Target, an Rrf2 family transcriptional regulator: MLSNSSKYAIKAVLFLALNSKDNKKIMVKDISEPINVPQAYIAKLLQELSKKNIISSSRGPKGGFYLSNANMDNSLMDIINIIDGEKRLQACVLSLEKCNLEKPCPLHELVYPIKTKFIKVLQDRTIKEFSTLIKQGKVFLPF

Starting design, a 63-residue minibinder: SDSSFFDDDDMDELLELFEEMADLFSRLMPGSTGTEEIRQMVRAAKNRRNIIELIFAMLDFFG

Predicted starting complex, target first:
């Protein structure tokens, strides 16, 4: 199962997308409280994302985080890859290392197309697109 | 409308994918807590378009 870290990171990044207009920095406390994630935990995740340029930060003890226009073009998969690694979602559901297209079992035939479509959504849809849907009331935030 | 990047067809495709996933789980792991949770989230998403919670449920399954 995917760790809670990626879900928490996605919540935080979507919160920033909605609330950090015009590069307005938001302090970790003001992110952690609305998304209900411990401050020290989410601070670590946000620092990792900032180090990899998925999001932006201001330096210093009064620093905060924000999304630049370029950051808004990142995908949910970009967040997941930083937090949980690039190969996490490629594993077979049955944990078979040799599950592949040349010799699919019946389970692979059912799961692989669904998983492939899911991964494509995570790769192809941007943070900006999700935030737009939320602002339009077409999608609810889980917090 | 200005939804050129993510339109109603994209949403319908994602919801259909989640329905296929729930159907798959009912066949492979009947009565599992994850299967019932995904089914409930698919129904709720269709009515409320709560796609972010469905994405999190699918991440729990595939991750």
């Amino acid at each position: 199962m995917l760790s809670n870290s990626s879900k928490y990171a996605i919540k935080a990044v979507l919160f920033l997308a909605l609330n950090s207009k015009d590069n307005k920095k938001i302090m970790v406390k003001d992110i952690s409280e609305p998304i209900n994630v411990p401050q020290a935990y989410i601070a670590k995740l946000l620092q990792e994302l900032s180090k990899k340029n998925i999001i932006s930060s201001s330096r210093g003890p009064k620093g905060g985080f924000y999304l630049s226009n370029a950051n808004m073009d990142n995908s949910l998969m970009d967040i997941i890859n930083i937090i949980d690694g690039e190969k996490r979602l490629q594993a077979c559901v049955l944990s078979l290392e040799k599950c592949n297209l040349e010799k699919p079992c019946p389970l692979h035939e059912l799961v692989y197309p669904i998983k492939t479509k899911f991964i494509k959504v995570l790769q192809d849809r941007t943070i900006k697109e999700f935030s737009t849907l939320i602002k339009q009331g077409k999608v609810f935030l889980p917090f | 409308s200005d939804s050129s990047f993510f339109d109603d067809d994209d949403m319908d495709e994602l919801l259909e994918l989640f329905e296929e996933m729930a159907d798959l789980f009912s066949r492979l792991m009947p009565g599992s807590t994850g299967t019932e949770e995904i089914r409930q989230m698919v129904r709720a998403a269709k009515n409320r378009r709560n796609i972010i919670e469905l994405i999190f449920a699918m991440l729990d399954f595939f991750g």

The site is largely hydrophobic. Binder helix 1 lies along target Leu107, Leu110, Ile114 and Lys117. Binder helix 3 covers target Phe118 and Phe130, reaching both the target's N-terminal region (Lys7, Ile10, Lys11) and its C-terminal loop (Val139, Pro142). All structures and binding effects described here are computed predictions, not experimental measurements. Each mutant is built on and compared with the best design so far, called the reference.

## Mutant 1: D10L+I55L+G63Q

D10L+I55L+G63Q is predicted to boost binding and becomes the reference. In helix 1, Asp10 has no stable partner, whereas Leu10 rests against target Arg125, Glu129 and Leu133. In helix 3, Leu55 keeps target Phe118 but loses Phe130. At the C-terminus, Gln63 trades glycine's backbone hydrogen bond with target Met1 for a hydrogen bond to Arg88. Binder Glu13 and Glu20 also gain salt bridges to target Arg125 and Lys117. Wider engagement of helix 1 may help, but no single mutation can be credited.

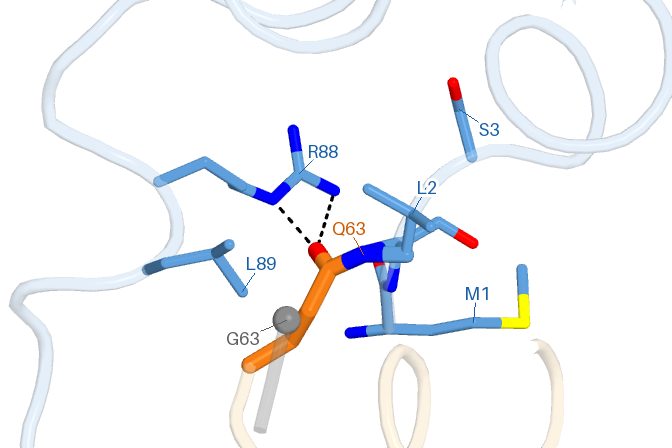
G63Q near target Met1, Leu2 and Arg88, with the old residue gray, the new one orange and target residues blue. These views use one predicted model apiece and draw its polar contacts as dashes; the description keeps to bonds found in a majority of the models.

## Mutant 2: N50A+M58I+L59R

N50A+M58I+L59R ranks far lower, with no reliable placement on the target. In the reference, loop residue Asn50 only grazes target Phe140, while Met58 and Leu59 of helix 3 meet target Phe118, and Leu59 also meets target Leu89. Burying arginine's charge there is a plausible cause, though not an isolated one.

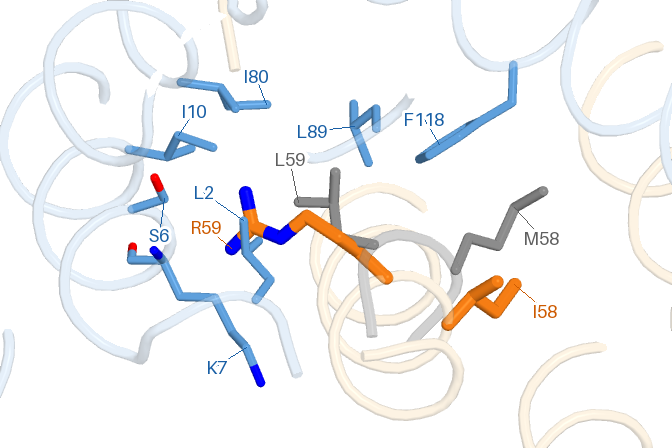
L59R and M58I overlaid on the reference pose, near target Leu2, Ile80, Leu89 and Phe118.

## Mutant 3: I52K+L55I+F56W

I52K+L55I+F56W brings a large predicted loss and leaves the binding mode uncertain. Beforehand, these helix 3 positions touch target Leu141 (Ile52), Phe118 (Leu55), and Lys7, Ile10 and Lys11 (Phe56). Since the starting design accommodates Ile55, lysine's charge or tryptophan's bulk is the likelier problem.

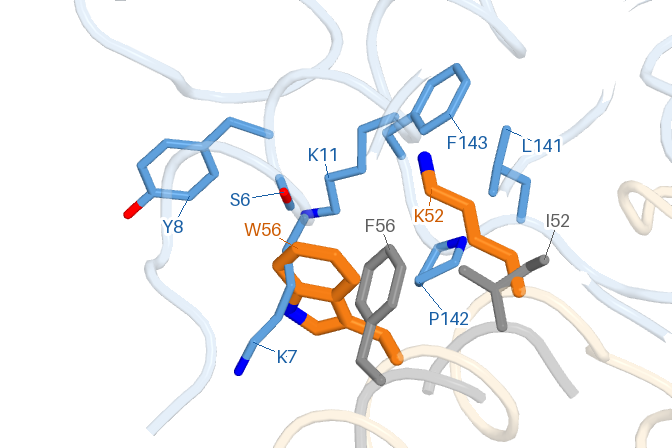
I52K and F56W overlaid on the reference pose, near target Lys7, Lys11, Leu141 and Pro142.

## Mutant 4: L17I

With L17I, the modelled interaction gets much stronger, and the mutation is kept. This helix 1 residue stays against target Lys117 but exchanges Val121 for Phe118. The binder shifts, bringing its Leu14 onto target Phe118 and Val121 and its Met21 onto target Val111, while its Ile51 and Phe62 give up some contacts. Isoleucine's branching near the backbone may let helix 1 sit more snugly.

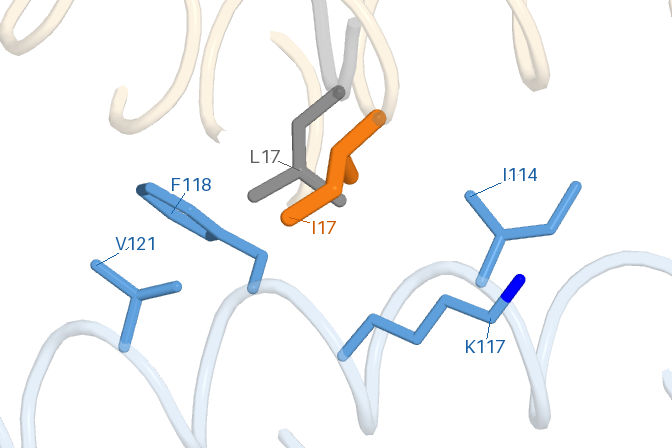
L17I with target Ile114, Lys117, Phe118 and Val121.

## Mutant 5: R49G

R49G is predicted to diminish binding sharply. Arg49, in the loop before helix 3, has no lasting target contact, and Gly49 merely brushes target Val139. Nearby, binder Ile51 loses target Phe130 and binder Ile52 loses target Phe143, so a more flexible loop may unsettle the start of the helix.

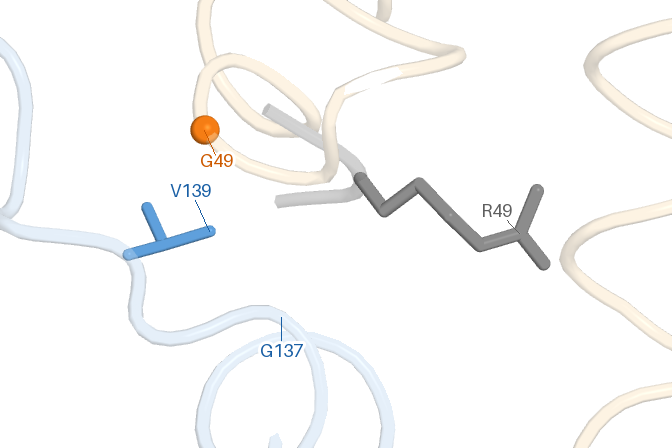
R49G near target Gly137 and Val139, with the old binder overlaid on the new pose.

## Mutant 6: I52L

I52L ranks lower. Early in helix 3, leucine retains isoleucine's contacts with target Ile134 and Phe143 but misses Pro142. The two side chains match in size, which suggests that shape matters here.

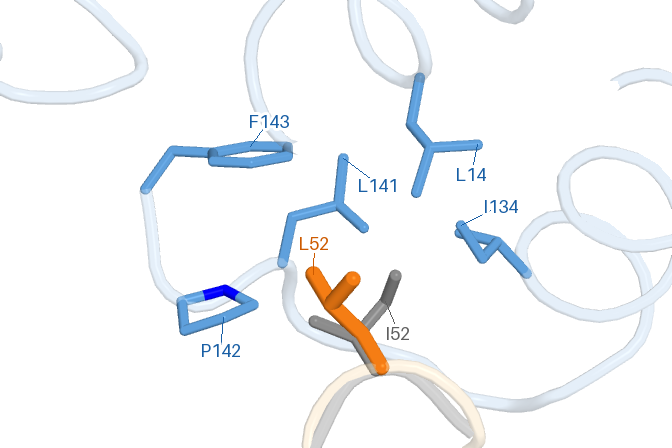
I52L with target Ile134, Pro142 and Phe143.

## Mutant 7: M21R

The modelled interface deteriorates severely with M21R, and no dependable pose emerges. Met21 of helix 1 lies against target Val111 and Ile114, a nonpolar patch that probably cannot compensate arginine for the water it must shed.

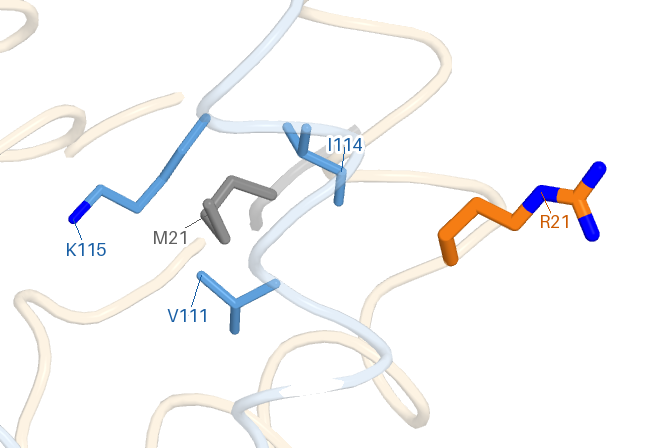
M21R overlaid on the reference pose, near target Val111, Ile114 and Lys115.

## Mutant 8: L55A

L55A gives a large predicted loss. Leu55 reaches target Leu76, Phe118 and Phe130, but alanine keeps only Phe118. The binder moves, and its Ile51 leaves target Phe130 and Leu133. A methyl group seems too small for this hydrophobic pocket.

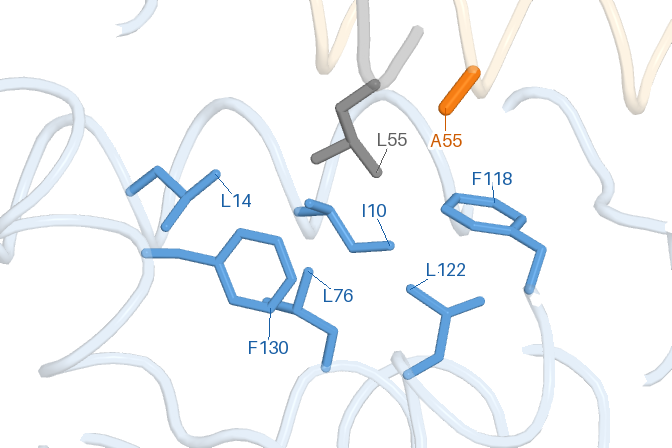
L55A among target Leu76, Phe118 and Phe130.

## Mutant 9: E53R

E53R ranks far lower. Glu53 of helix 3 only skims target Pro142, and arginine finds no stable partner, so direct contacts do not explain the result. Elsewhere, binder Leu14, Met21 and Ile51 lose target Val121, Val111 and Phe130, respectively, hinting at an indirect effect of the charge reversal.

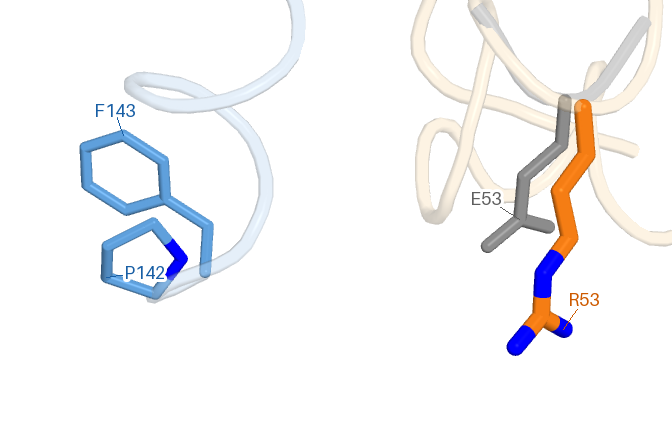
E53R beside target Pro142 and Phe143.

## Mutant 10: L14S

L14S makes the modelled interaction much weaker, and the binder cannot be placed with confidence. Binder Leu14 in helix 1 covers target Phe118 and Val121, a hydrophobic surface that small, polar serine presumably leaves unfilled.

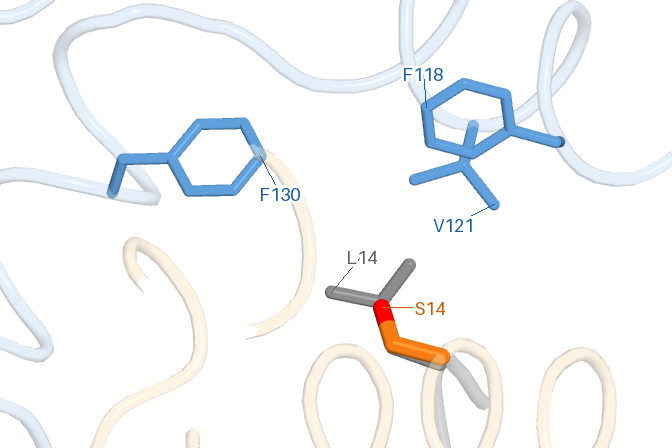
L14S with target Phe118, Val121 and Phe130.

## Mutant 11: I52W

I52W is predicted to diminish binding greatly. Tryptophan loses target Phe143 but adds target Leu14, Phe130, Val139 and Leu141, plus a hydrogen bond to the Phe140 backbone. Meanwhile, binder Ile51 comes off target Phe130, Leu133 and Ile134. The large ring appears to win its contacts at its neighbour's expense.

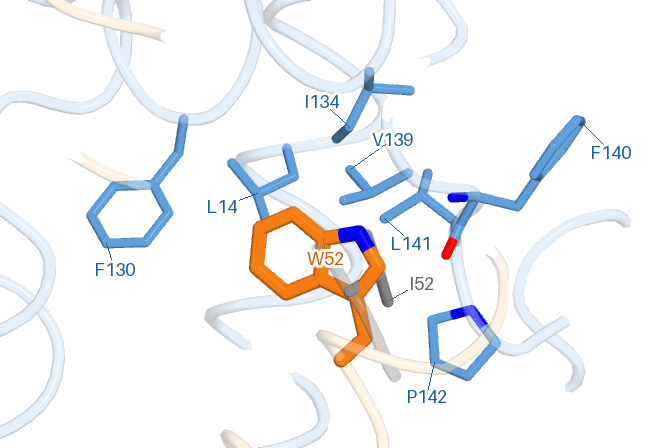
I52W among target Leu14, Phe130, Ile134, Phe140 and Pro142.

## Mutant 12: N50H

A large predicted loss follows N50H. Asn50 leans on target Val139, while histidine makes no consistent contact, and binder Leu14 and Ile51 lose target Val121 and Phe130. Asparagine often stabilizes the start of a helix and may do so for helix 3.

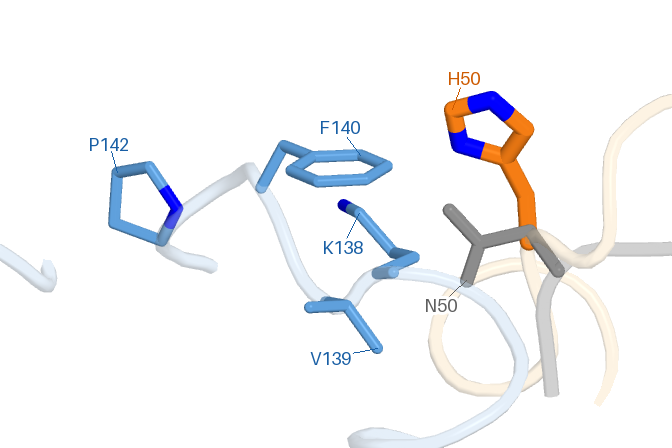
N50H near target Lys138, Val139, Phe140 and Pro142.

## Mutant 13: E13D

E13D ranks far lower. Aspartate preserves the salt bridge from helix 1 to target Arg125 but loses target Val121, and binder Leu14, Met21 and Ile51 also shed contacts. Charge alone seems insufficient: glutamate's extra methylene probably provides both reach and nonpolar contact.

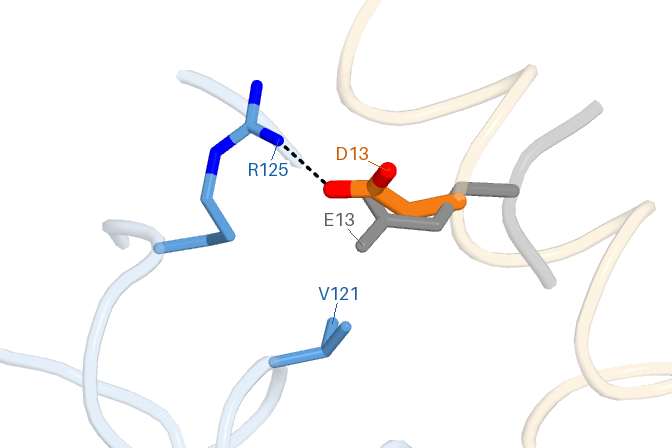
E13D with target Val121 and Arg125.

## Mutant 14: E20M+L24V+N50V

With E20M+L24V+N50V, the modelled interface deteriorates sharply. In helix 1, Met20 keeps target Ile114 but cannot form the salt bridge to Lys117, and the shorter Val24 holds target Leu110 while losing Val111 and Ile114. In the loop, Val50 loses target Val139. Any of these changes could contribute.

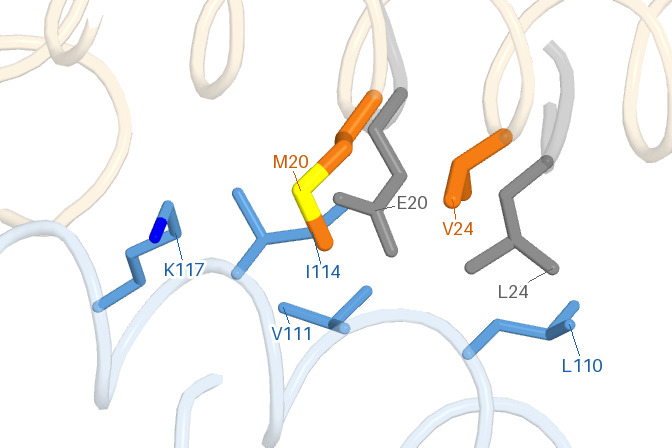
L24V and E20M with target Leu110, Val111, Ile114 and Lys117.

## Mutant 15: F56M

F56M yields a predicted gain and becomes the reference. Methionine touches target Lys7, Ile10 and Lys11, just as phenylalanine does. The new contacts come from its helix 3 neighbours: Ile52 reaches target Leu14, and Leu59 and Asp60 settle against target Lys7. A slimmer, flexible side chain may let the helix fit more closely.

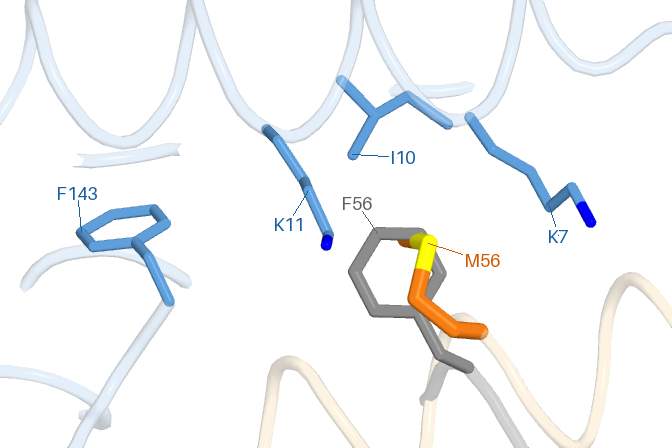
F56M with target Lys7, Ile10, Lys11 and Phe143.

## Mutant 16: D9S

D9S leaves predicted binding about the same and is not kept. The salt bridge from Asp9 in helix 1 to target Arg125 gives way to a glancing contact, and binder Phe25 and Met29 lose target Leu94 and Leu107. The bridge may be dispensable because binder Glu13 also pairs with that arginine.

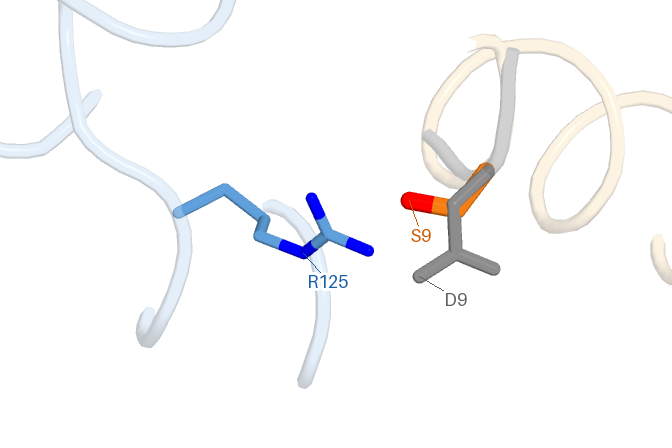
D9S beside target Arg125.

## Mutant 17: S4E

S4E ranks about level with the reference, which stays in place. Neither residue in this N-terminal loop holds a target contact, consistent with a position outside the interface. Binder Phe25 loses target Leu94 at no apparent cost.

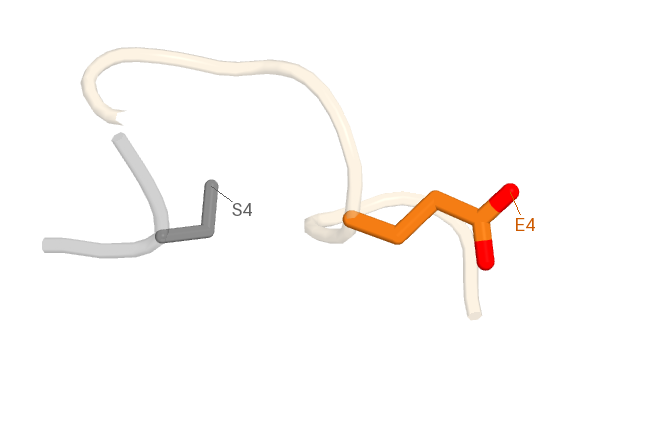
S4E with the old binder overlaid on the new pose and no target residue near enough to draw.

## Final design

The best design is mutant 15, which carries D10L+L17I+I55L+F56M+G63Q. It ranks far higher than the start, and its interface is predicted with confidence.

Final sequence: SDSSFFDDDLMDELLEIFEEMADLFSRLMPGSTGTEEIRQMVRAAKNRRNIIELLMAMLDFFQ

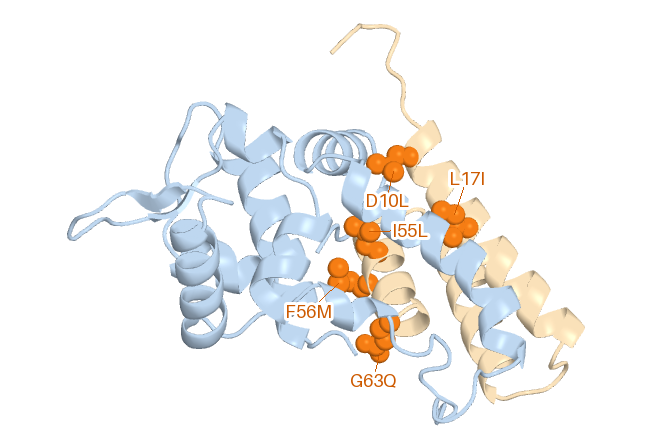
The final complex, with the target pale blue, the binder pale orange and side chains that differ from the start as orange spheres.

## What this target wants

The predictions favor two helices with closely fitted hydrophobic faces that meet around target Phe118. On binder helix 1, this means Leu10 against target Phe130 and Leu133, Leu14 and a β-branched Ile17 against target Phe118, and Met21 and Leu24 over target Val111 and Ile114. Along the edge, binder Glu13 and Glu20 pair with target Arg125 and Lys117, and position 13 needs glutamate's length.

On binder helix 3, they favor Ile51 and Ile52 around target Ile134, Leu55 against target Leu76 and Phe130, and nonpolar Met58, Leu59 and Phe62 around target Phe118. Methionine is preferred to phenylalanine at position 56, beside target Lys7, which also pairs with binder Asp60. The preceding binder loop does best with Arg49 and Asn50 intact, whereas positions 4 and 9 tolerate the changes tried.

The predictions argue against charged or small residues in the hydrophobic face, extra bulk or altered branching at position 52, glycine at 49 and charge reversal at 53. A side chain that lets its neighbours sit well tends to fare better than one that only adds contacts of its own.